# A nanobody against a DUF4176 domain-containing protein

The target, a DUF4176 domain-containing protein from Bacillota: MAKQLLPNGSVVTLKGATKKLMTIGIEVEMEGDEKTYDYIAIPYPEGYIDSETMFLFMQEDIENVSFVGFVDAEMQVFRTALEETDENDAEKESDS

The starting nanobody, numbered sequentially along its chain: QVQLVESGGGLVQPGGRLRLSCAASGFDAILYSMQWYRQSPGTERELVAAISGMGVLTDYGDSVKGRFTISRDNAKTTVYLEMNSLKPEDTATYYCSAKLLYDRYWGRGTQVTVSS

The predicted pose of the binder on its target:
């Protein structure tokens, strides 16, 4: 089931932390990990520093949303595509 | 400011197992990448294993890949190093390190000795 995920460029804080992060990717898969993460983010306001300073997390990990990123028709097409991918993956899991 | 306390070192026989712990405390500790380094007398400190903030991405030094596993309990802000198939060459002081942005902190270290 697809979630209504925040658009890229959203600024959030995570449970247990106060540092702001900016989202830069959605439904992220890591090589060798079957889990899909809802977001990958970089520190705000610093931006990209290095690969050690990137954060993968789930929507449930978010404490506060300080800013919701840009949404237009192109983003809505992307959200629809994500929903279709999630449905196909669920069907594959069922058939196995 | 983050403080790091290692534990779990000791004496173990070749082929044995040991689990190191590093308890991290301080604001935003969950966001710090965490590393284990080790150093034998007369050598430079070398990276053993690393884990990202939030605990998703890991990396290992070539000499320990397949034998050691780094993991993280974000609820307790503790990082672990599971060491299996230990060899005399693994004898060293093991240091926990934490990094976020431009800040890096070190623990005091814990001794691991692999000997018959």
């Amino acid at each position: 089931m697809a979630k209504q995920l925040l658009p890229n460029g959203s600024v959030v804080t995570l449970k247990g932390a106060t540092k702001k992060l900016m989202t830069i990717g959605i439904e992220v898969e890591m090589e060798g990990d079957e889990k899909t993460y809802d977001y990958i983010a970089i520190p705000y306001p610093e931006g990209y520093i290095d690969s050690e300073t990137m954060f993968l997390f789930m929507q449930e990990d978010i404490e506060n949303v300080s800013f919701v990123g840009f949404v237009d028709a192109e983003m809505q097409v992307f959200r629809t595509a994500l929903e279709e991918t999630d449905e196909n993956d669920a069907e594959k899991e069922s058939d196995s | 400011q983050v403080q790091l306390v290692e534990s779990g070192g000791g004496l173990v026989q070749p082929g044995g197992r040991l689990r190191l712990s590093c308890a991290a405390s301080g604001f935003d500790a969950i966001l710090y990448s965490m590393q284990w380094y080790r150093q034998s007398p007369g050598t430079e400190r070398e990276l053993v294993a690393a884990i990202s903030g939030m605990g998703v991405l890991t990396d290992y030094g070539d000499s320990v890949k397949g034998r050691f596993t780094i993991s993280r309990d974000n609820a307790k802000t503790t990082v672990y190093l599971e060491m299996n198939s230990l060899k005399p060459e693994d004898t060293a002081t093991y240091y926990c390190s934490a990094k976020l942005l431009y800040d890096r902190y070190w623990g005091r270290g814990t001794q691991v000795t692999v000997s018959s």

All structures and outcomes here are computed predictions, and no binding was measured.

## The binder loops facing target F55 and P43

Trial 1 combines L31Q+L101H and is predicted to impair binding severely. In the starting design, CDR1 residue L31 rests against target A17, K19 and F55, while CDR3 residue L101 lies against target P43 and E46. With both leucines replaced, no reliable pose emerges. Polar side chains probably cover these nonpolar groups less well, although the two mutations cannot be judged separately.

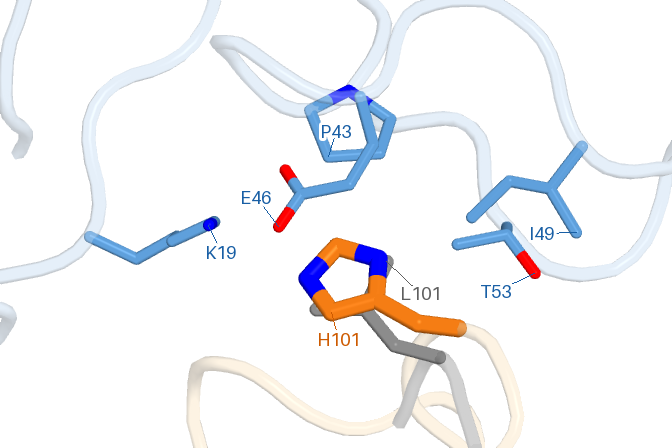
L101H is shown near target K19, P43, E46, I49 and T53, with the old side chain gray, the new one orange and target residues blue. Each close-up shows one of several predicted models, with close polar atoms joined by dashes; the discussion ignores those that don't recur across predictions.

With D28E+Q35Y+G53P, trial 2 gives a weaker modelled interaction. In CDR1, E28 keeps the aspartate's hydrogen bonds to target T18 and the backbone of T18 and K19, but its packing shifts from K19 to A17 and T18. Position 35 makes no lasting contact as either glutamine or tyrosine. In CDR2, P53 settles against target F55, which the glycine only grazed. Binder M54 loses F55, and binder L101 gains target T53. These exchanges do not single out a cause.

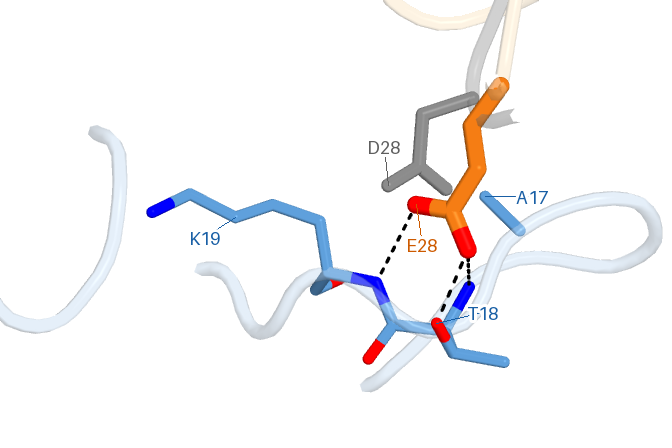
D28E is shown beside target A17, T18 and K19.

Trial 3 takes G53P alone, which is expected to reduce affinity. The proline again meets target F55, and binder I30 picks up target G16 and A17. However, binder M54 loses F55 and binder L57 loses target L56. Proline restricts the backbone far more than glycine, so in this setting it may gain its own contact by displacing its neighbours.

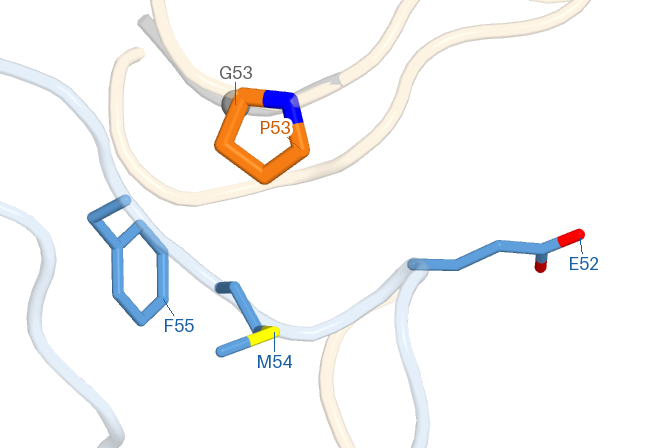
G53P is shown with target E52, M54 and F55.

In trial 4, L101Q greatly weakens the modelled interaction. The leucine's packing against target P43 and E46 gives way to a complex that cannot be placed with confidence. Glutamine is similar in size but ends in an amide, which is costly to bury without hydrogen-bond partners. Position 101 therefore seems to need a nonpolar side chain, which could also account for trial 1. The starting design remains the current lead.

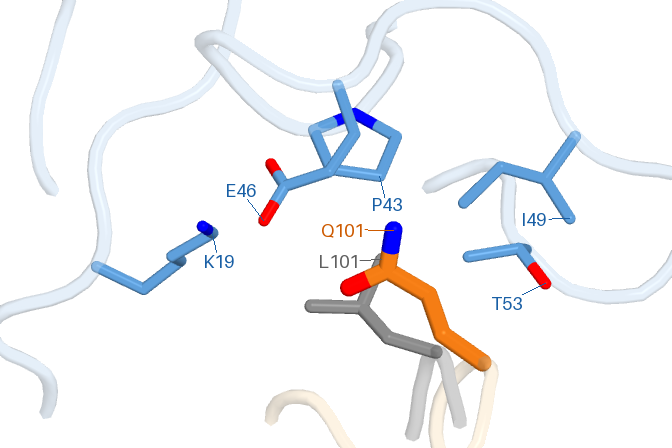
L101Q is shown among target K19, P43, E46, I49 and T53.

## The target loops around K19 and E52

Trial 5 introduces D28E+Y32A+Q35Y and is predicted to improve binding. Binder E28 lies against target A17 and T18 and hydrogen-bonds to T18 and its backbone, though the aspartate's contacts with K19 are gone. Y35 now packs against target E52 and hydrogen-bonds to it, a good use of a ring tipped with a hydroxyl. Binder S33 bonds to the E52 backbone, and binder K99 packs against E52 and bonds to target T53. Binder M54 again loses target F55, so that loss alone does not decide an outcome.

Position 32 has no stable target contact before or after. Since Y35 did not reach E52 in trial 2, removing the bulky Y32 may let the loop sit differently, but Y32A is not tested alone. All three mutations are carried into the current lead.

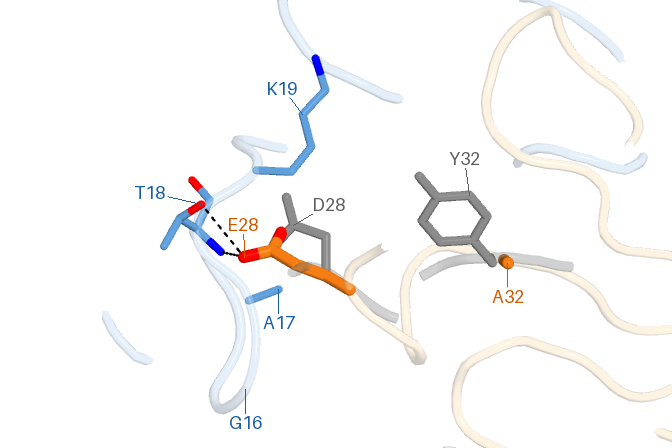
D28E and Y32A are shown near target G16, A17, T18 and K19.

A steep fall in affinity is expected from L31F+Y102E in trial 6. Binder F31 keeps the leucine's partners and adds target L21. In CDR3, Y102 lay against target E46 and I49, whereas E102 retains only I49. Binder M54 also loses target D61, K99 its bond to target T53, and L101 its contact with target K19. A carboxylate close to E46 may be repelled, or the larger ring at 31 may crowd the interface.

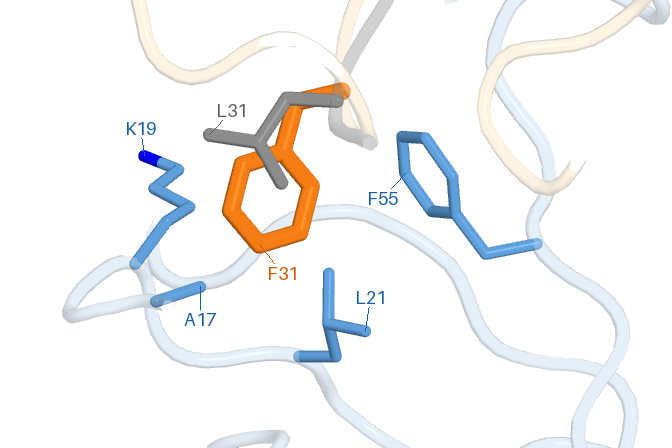
L31F is shown against target A17, K19, L21 and F55.

Trial 7, G53P+M54Y, makes the modelled interaction stronger. Binder P53 rests on target F55, where the glycine had no persistent contact. Binder Y54 keeps the methionine's contact with target L14, gives up D61 and hydrogen-bonds to the backbone of K15. Binder L101 loses target K19. The proline was unfavorable in trial 3, so its effect probably depends on its surroundings, either the new tyrosine or the CDR1 mutations already present. Both mutations join the current lead.

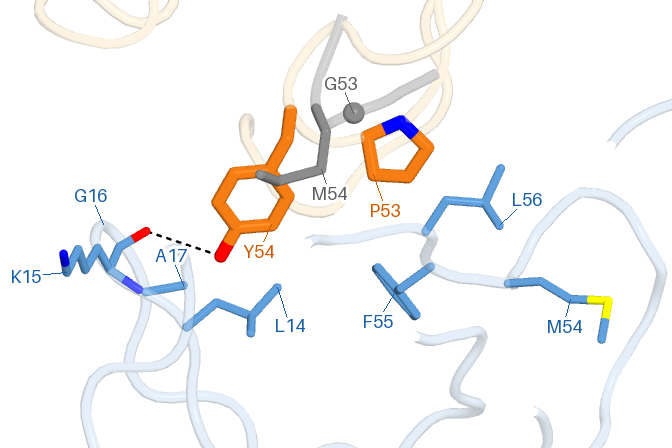
M54Y and G53P are shown with target L14, K15, G16, A17, M54, F55 and L56.

L100Y, the single CDR3 mutation of trial 8, is expected to enhance affinity. The leucine made no lasting contact, and the tyrosine only brushes target K19. Nearby, however, binder E28 gains packing against target T18 and a hydrogen bond to the K19 backbone, and binder L101 regains K19. The benefit therefore looks indirect, with the ring perhaps helping to position CDR1 and CDR3 around this target loop. Y100 is kept in the current lead.

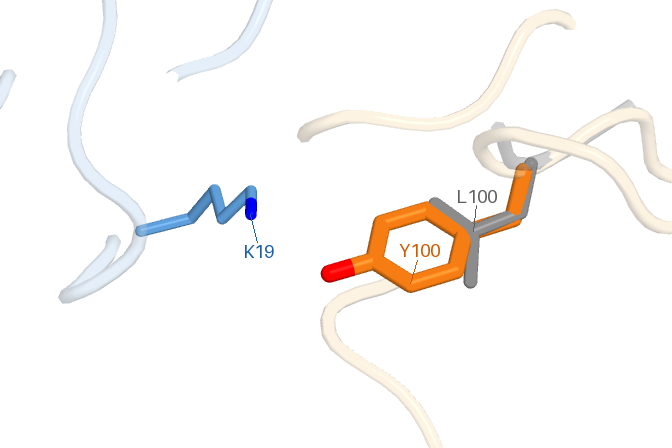
L100Y is shown next to target K19.

## The edges at target G16 and L56

Trial 9 applies I30G+V56A+Y100N and is predicted to impair binding heavily. In the current lead, binder I30 skims target G16 and A17, binder V56 sits against target Y37 and L56, and Y100 lightly touches target K19. The variant has no dependable pose. Every mutation shrinks a side chain, so lost nonpolar surface and looser loops are plausible causes, but their shares are unknown.

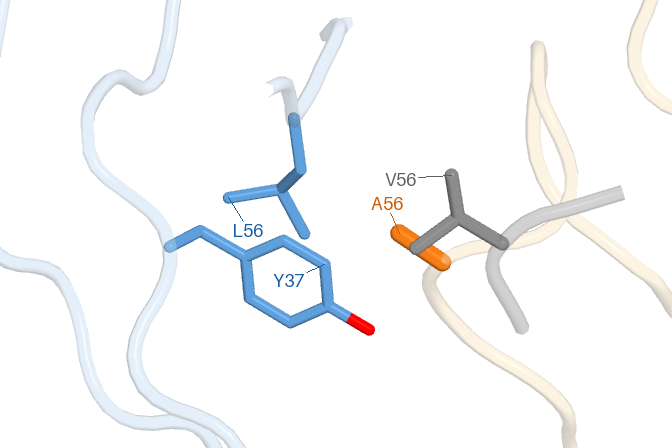
V56A is shown beside target Y37 and L56.

The modelled interaction also gets much weaker with I30H in trial 10. Where the isoleucine made only glancing contact, binder H30 hydrogen-bonds to the backbone of target G16 and packs against A17. Meanwhile, binder E28 loses its packing on target A17 and T18, and binder Y54 loses its bond to the K15 backbone. The ring appears to disturb the fit of its neighbours by more than its new hydrogen bond repays.

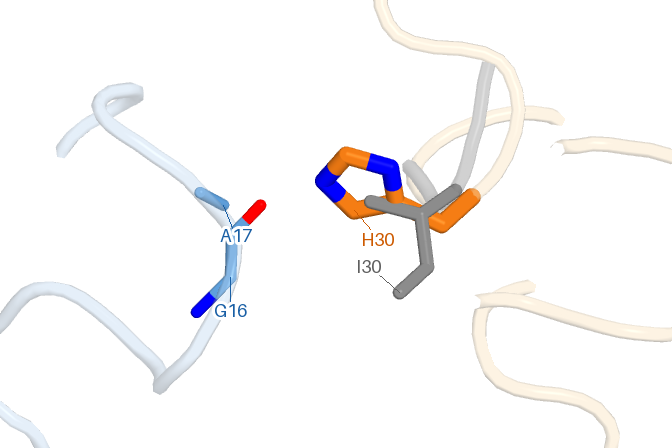
I30H is shown with target G16 and A17.

For trial 11, I30Y+L57F is expected to reduce affinity sharply. Binder Y30 packs against target A17, and binder F57 leaves target L56 for M30 and D33. Binder Y54 gains target A17 and F55, but E28 loses A17 and its hydrogen bonds to T18 and that residue's backbone. As with histidine, a ring at position 30 coincides with disruption at E28. This suggests limited room there, although L57F may contribute too.

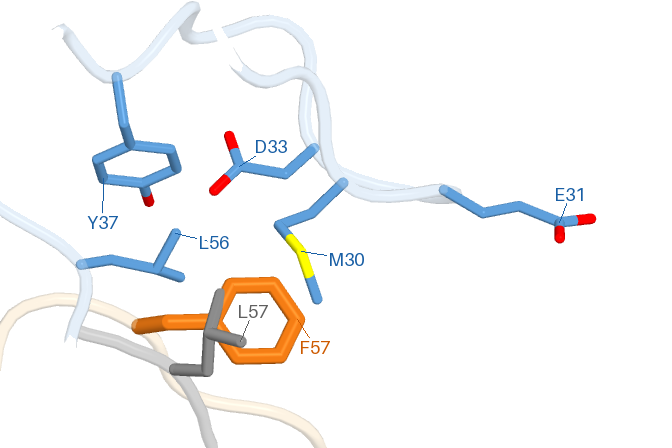
L57F is shown with target M30, E31, D33, Y37 and L56.

## The target stretch from L14 to K19

In trial 12, Y54R leaves predicted binding essentially unchanged. Binder R54 still packs against target L14. It exchanges the tyrosine's bond to the K15 backbone for one to the backbone of target L56, and adds packing and a salt bridge with target D61. Arginine's hydrocarbon stem can cover L14 while its charged tip finds other partners, and the exchange appears roughly even. The current lead keeps Y54.

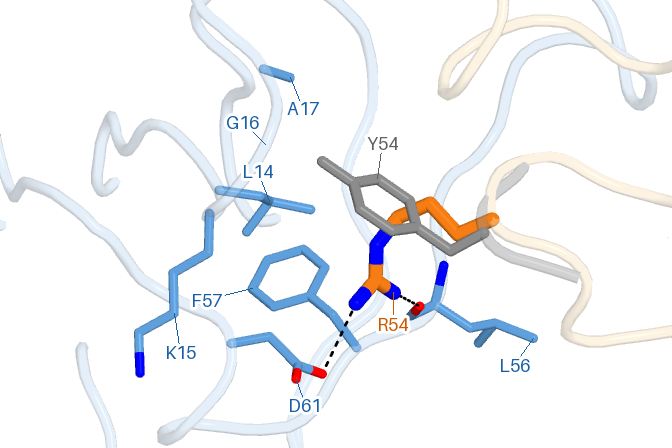
Y54R is shown with target L14, K15, G16, A17, L56, F57 and D61.

Trial 13 reverses a charge with E28K and is predicted to impair binding drastically. Binder E28 packs against target A17 and T18 and hydrogen-bonds to T18 and the backbone of T18 and K19. With lysine, no convincing pose is found. A carboxylate can accept hydrogen bonds from backbone NH groups and a threonine hydroxyl. Lysine's ammonium group cannot, and it also brings positive charge close to target K19.

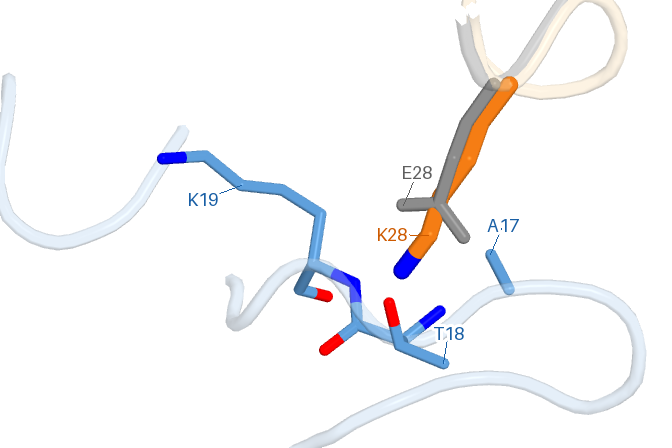
E28K is shown near target A17, T18 and K19, with the variant laid onto the earlier design's pose.

Trial 14, E28K+L31D+Y35Q, is expected to reduce affinity. Binder K28 only grazes target T18, with none of the glutamate's hydrogen bonds. D31 keeps target K19 but loses A17 and F55, and Q35 scarcely reaches target E52, to which the tyrosine was bonded. Binder K99 loses its bond to target T53, and L101 loses K19. New packing by binder I30, S33 and Y54 apparently does not compensate. The contacts leave unexplained why the setback is smaller than for E28K alone.

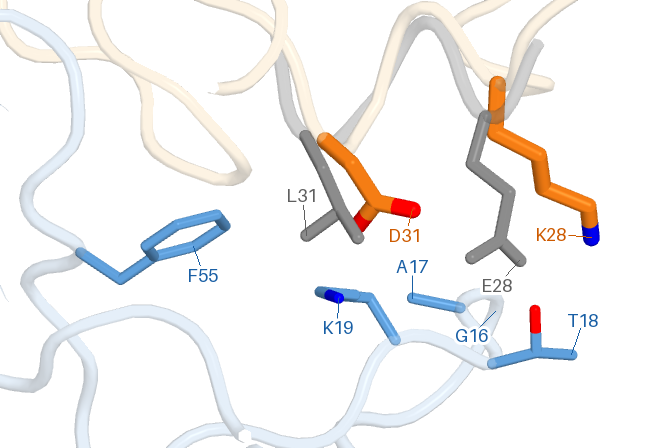
L31D and E28K are shown with target G16, A17, T18, K19 and F55.

## Target E52 and the surface around F55

With E28L+S33T+Y35H in trial 15, the modelled interaction becomes far weaker. The original binder residues all form hydrogen bonds: E28 to the target's T18 and K19 loop, S33 to the backbone of target E52, and Y35 to E52 itself. The variant yields no trustworthy pose. Leucine has no polar group, threonine adds a methyl, and histidine has less reach than tyrosine. Any of these differences could matter.

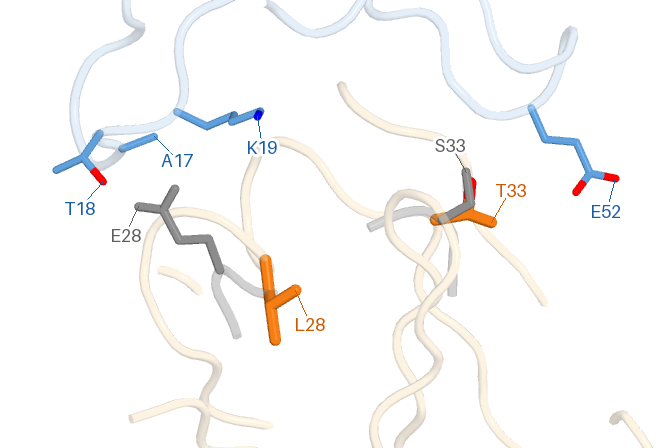
E28L and S33T are shown near target A17, T18, K19 and E52.

Trial 16 brings L31V+S33P+L57K and a large expected loss of affinity. The shorter binder V31 keeps target K19 and F55 but no longer reaches A17. P33 packs against target E52 without the serine's hydrogen bond, since proline has neither a hydroxyl nor a backbone NH. K57 trades the leucine's packing on target L56 for faint contacts with M30, D33 and L56. Binder Y54 gains target F55 but loses its K15 bond, and K99 loses its packing on E52 and its bond to T53. The damage is too widespread to assign to one mutation.

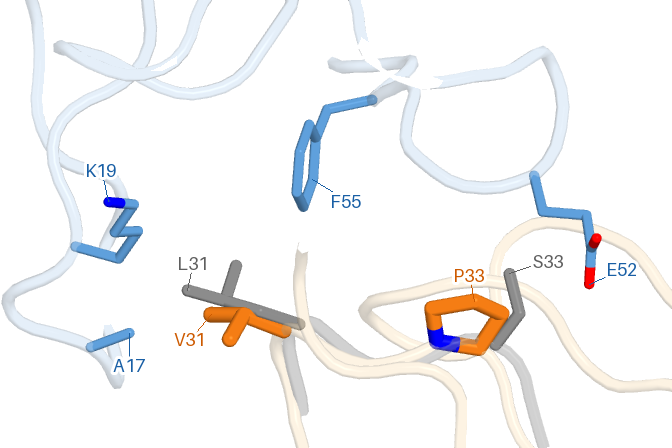
L31V and S33P are shown with target A17, K19, E52 and F55.

V56E+K99Y, in trial 17, is predicted to impair binding greatly. Binder V56 rests against target Y37 and L56, while binder K99 forms a salt bridge with target D50, packs against E52 and hydrogen-bonds to T53. The variant's placement is too uncertain to read contacts from. One mutation puts a charge on a largely nonpolar patch, and the other removes the positive partner of an acidic loop, so either might be responsible.

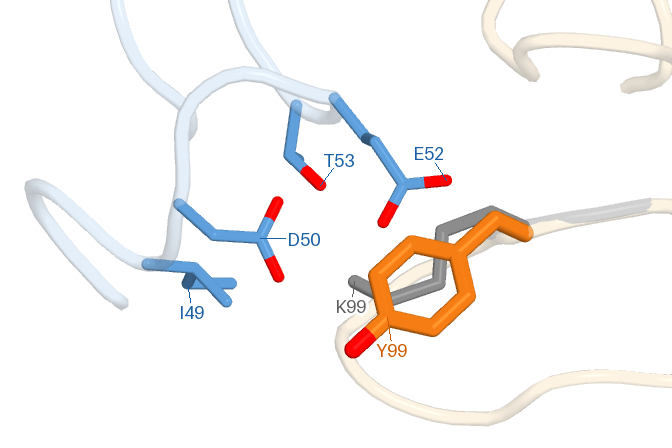
K99Y is shown near target I49, D50, E52 and T53, with the variant laid onto the earlier design's pose.

Trial 18 makes Y54I, and the modelled interaction stays about as strong. Binder I54 keeps target L14 and adds target F57, but lacks the bond to the K15 backbone. Binder L31 also gains target L21. Tyrosine, arginine and isoleucine thus fare alike and all touch L14, which suggests that covering this leucine matters more than any particular polar bond. Y54 stays in the current lead.

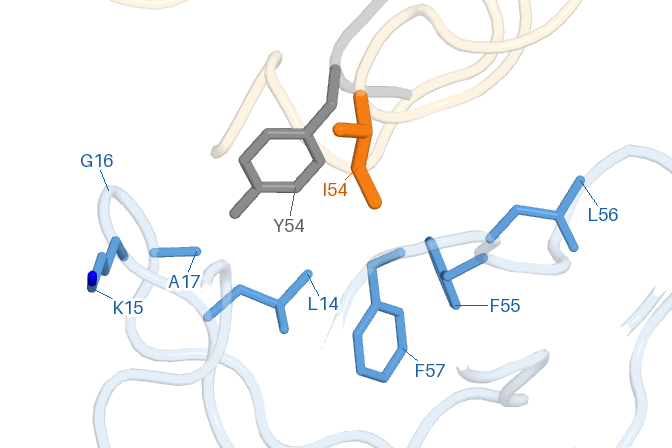
Y54I is shown with target L14, K15, G16, A17, F55, L56 and F57.

## The interface as a whole

The best design is the one from trial 8, carrying D28E+Y32A+Q35Y+G53P+M54Y+L100Y. It has a confidently modelled interface and is predicted to bind far better than the starting nanobody.

Its sequence: QVQLVESGGGLVQPGGRLRLSCAASGFEAILASMYWYRQSPGTERELVAAISPYGVLTDYGDSVKGRFTISRDNAKTTVYLEMNSLKPEDTATYYCSAKYLYDRYWGRGTQVTVSS

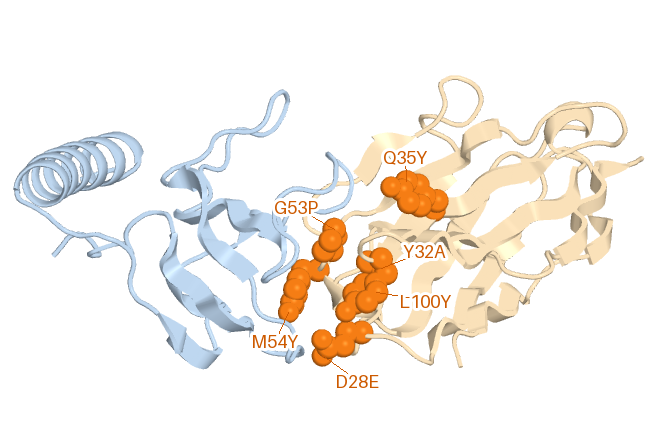
The whole final complex is shown with the target pale blue, the binder pale orange and the side chains that differ from the start as orange spheres.

The predictions favor a binder that meets two target loops with complementary polar groups. The T18 and K19 loop suits a carboxylate at binder position 28. The acidic loop at D50 and E52 suits hydrogen-bond donors and positive charge, supplied by binder S33, Y35, K99 and R104, the last forming a salt bridge with E52.

Elsewhere they favor well-fitted nonpolar contact: binder L31 and P53 on target F55, V56 and L57 on target L56, and L101 and Y102 on the patch formed by target P43, E46 and I49. Position 54 accepts varied side chains that cover target L14, and tyrosine at 100 seems to help by supporting its neighbours. Support for many of these residues comes only from combined mutations, and P53 is favored only in company with other changes.

Single mutations argue most directly against lysine at 28, histidine at 30 and glutamine at 101. Combined ones also advise caution with other rings at 30, replacements for L31, charges at 56, 57 or 102, and removal of K99. Throughout, the predictions give little reason to add a contact that costs the neighbouring residues theirs.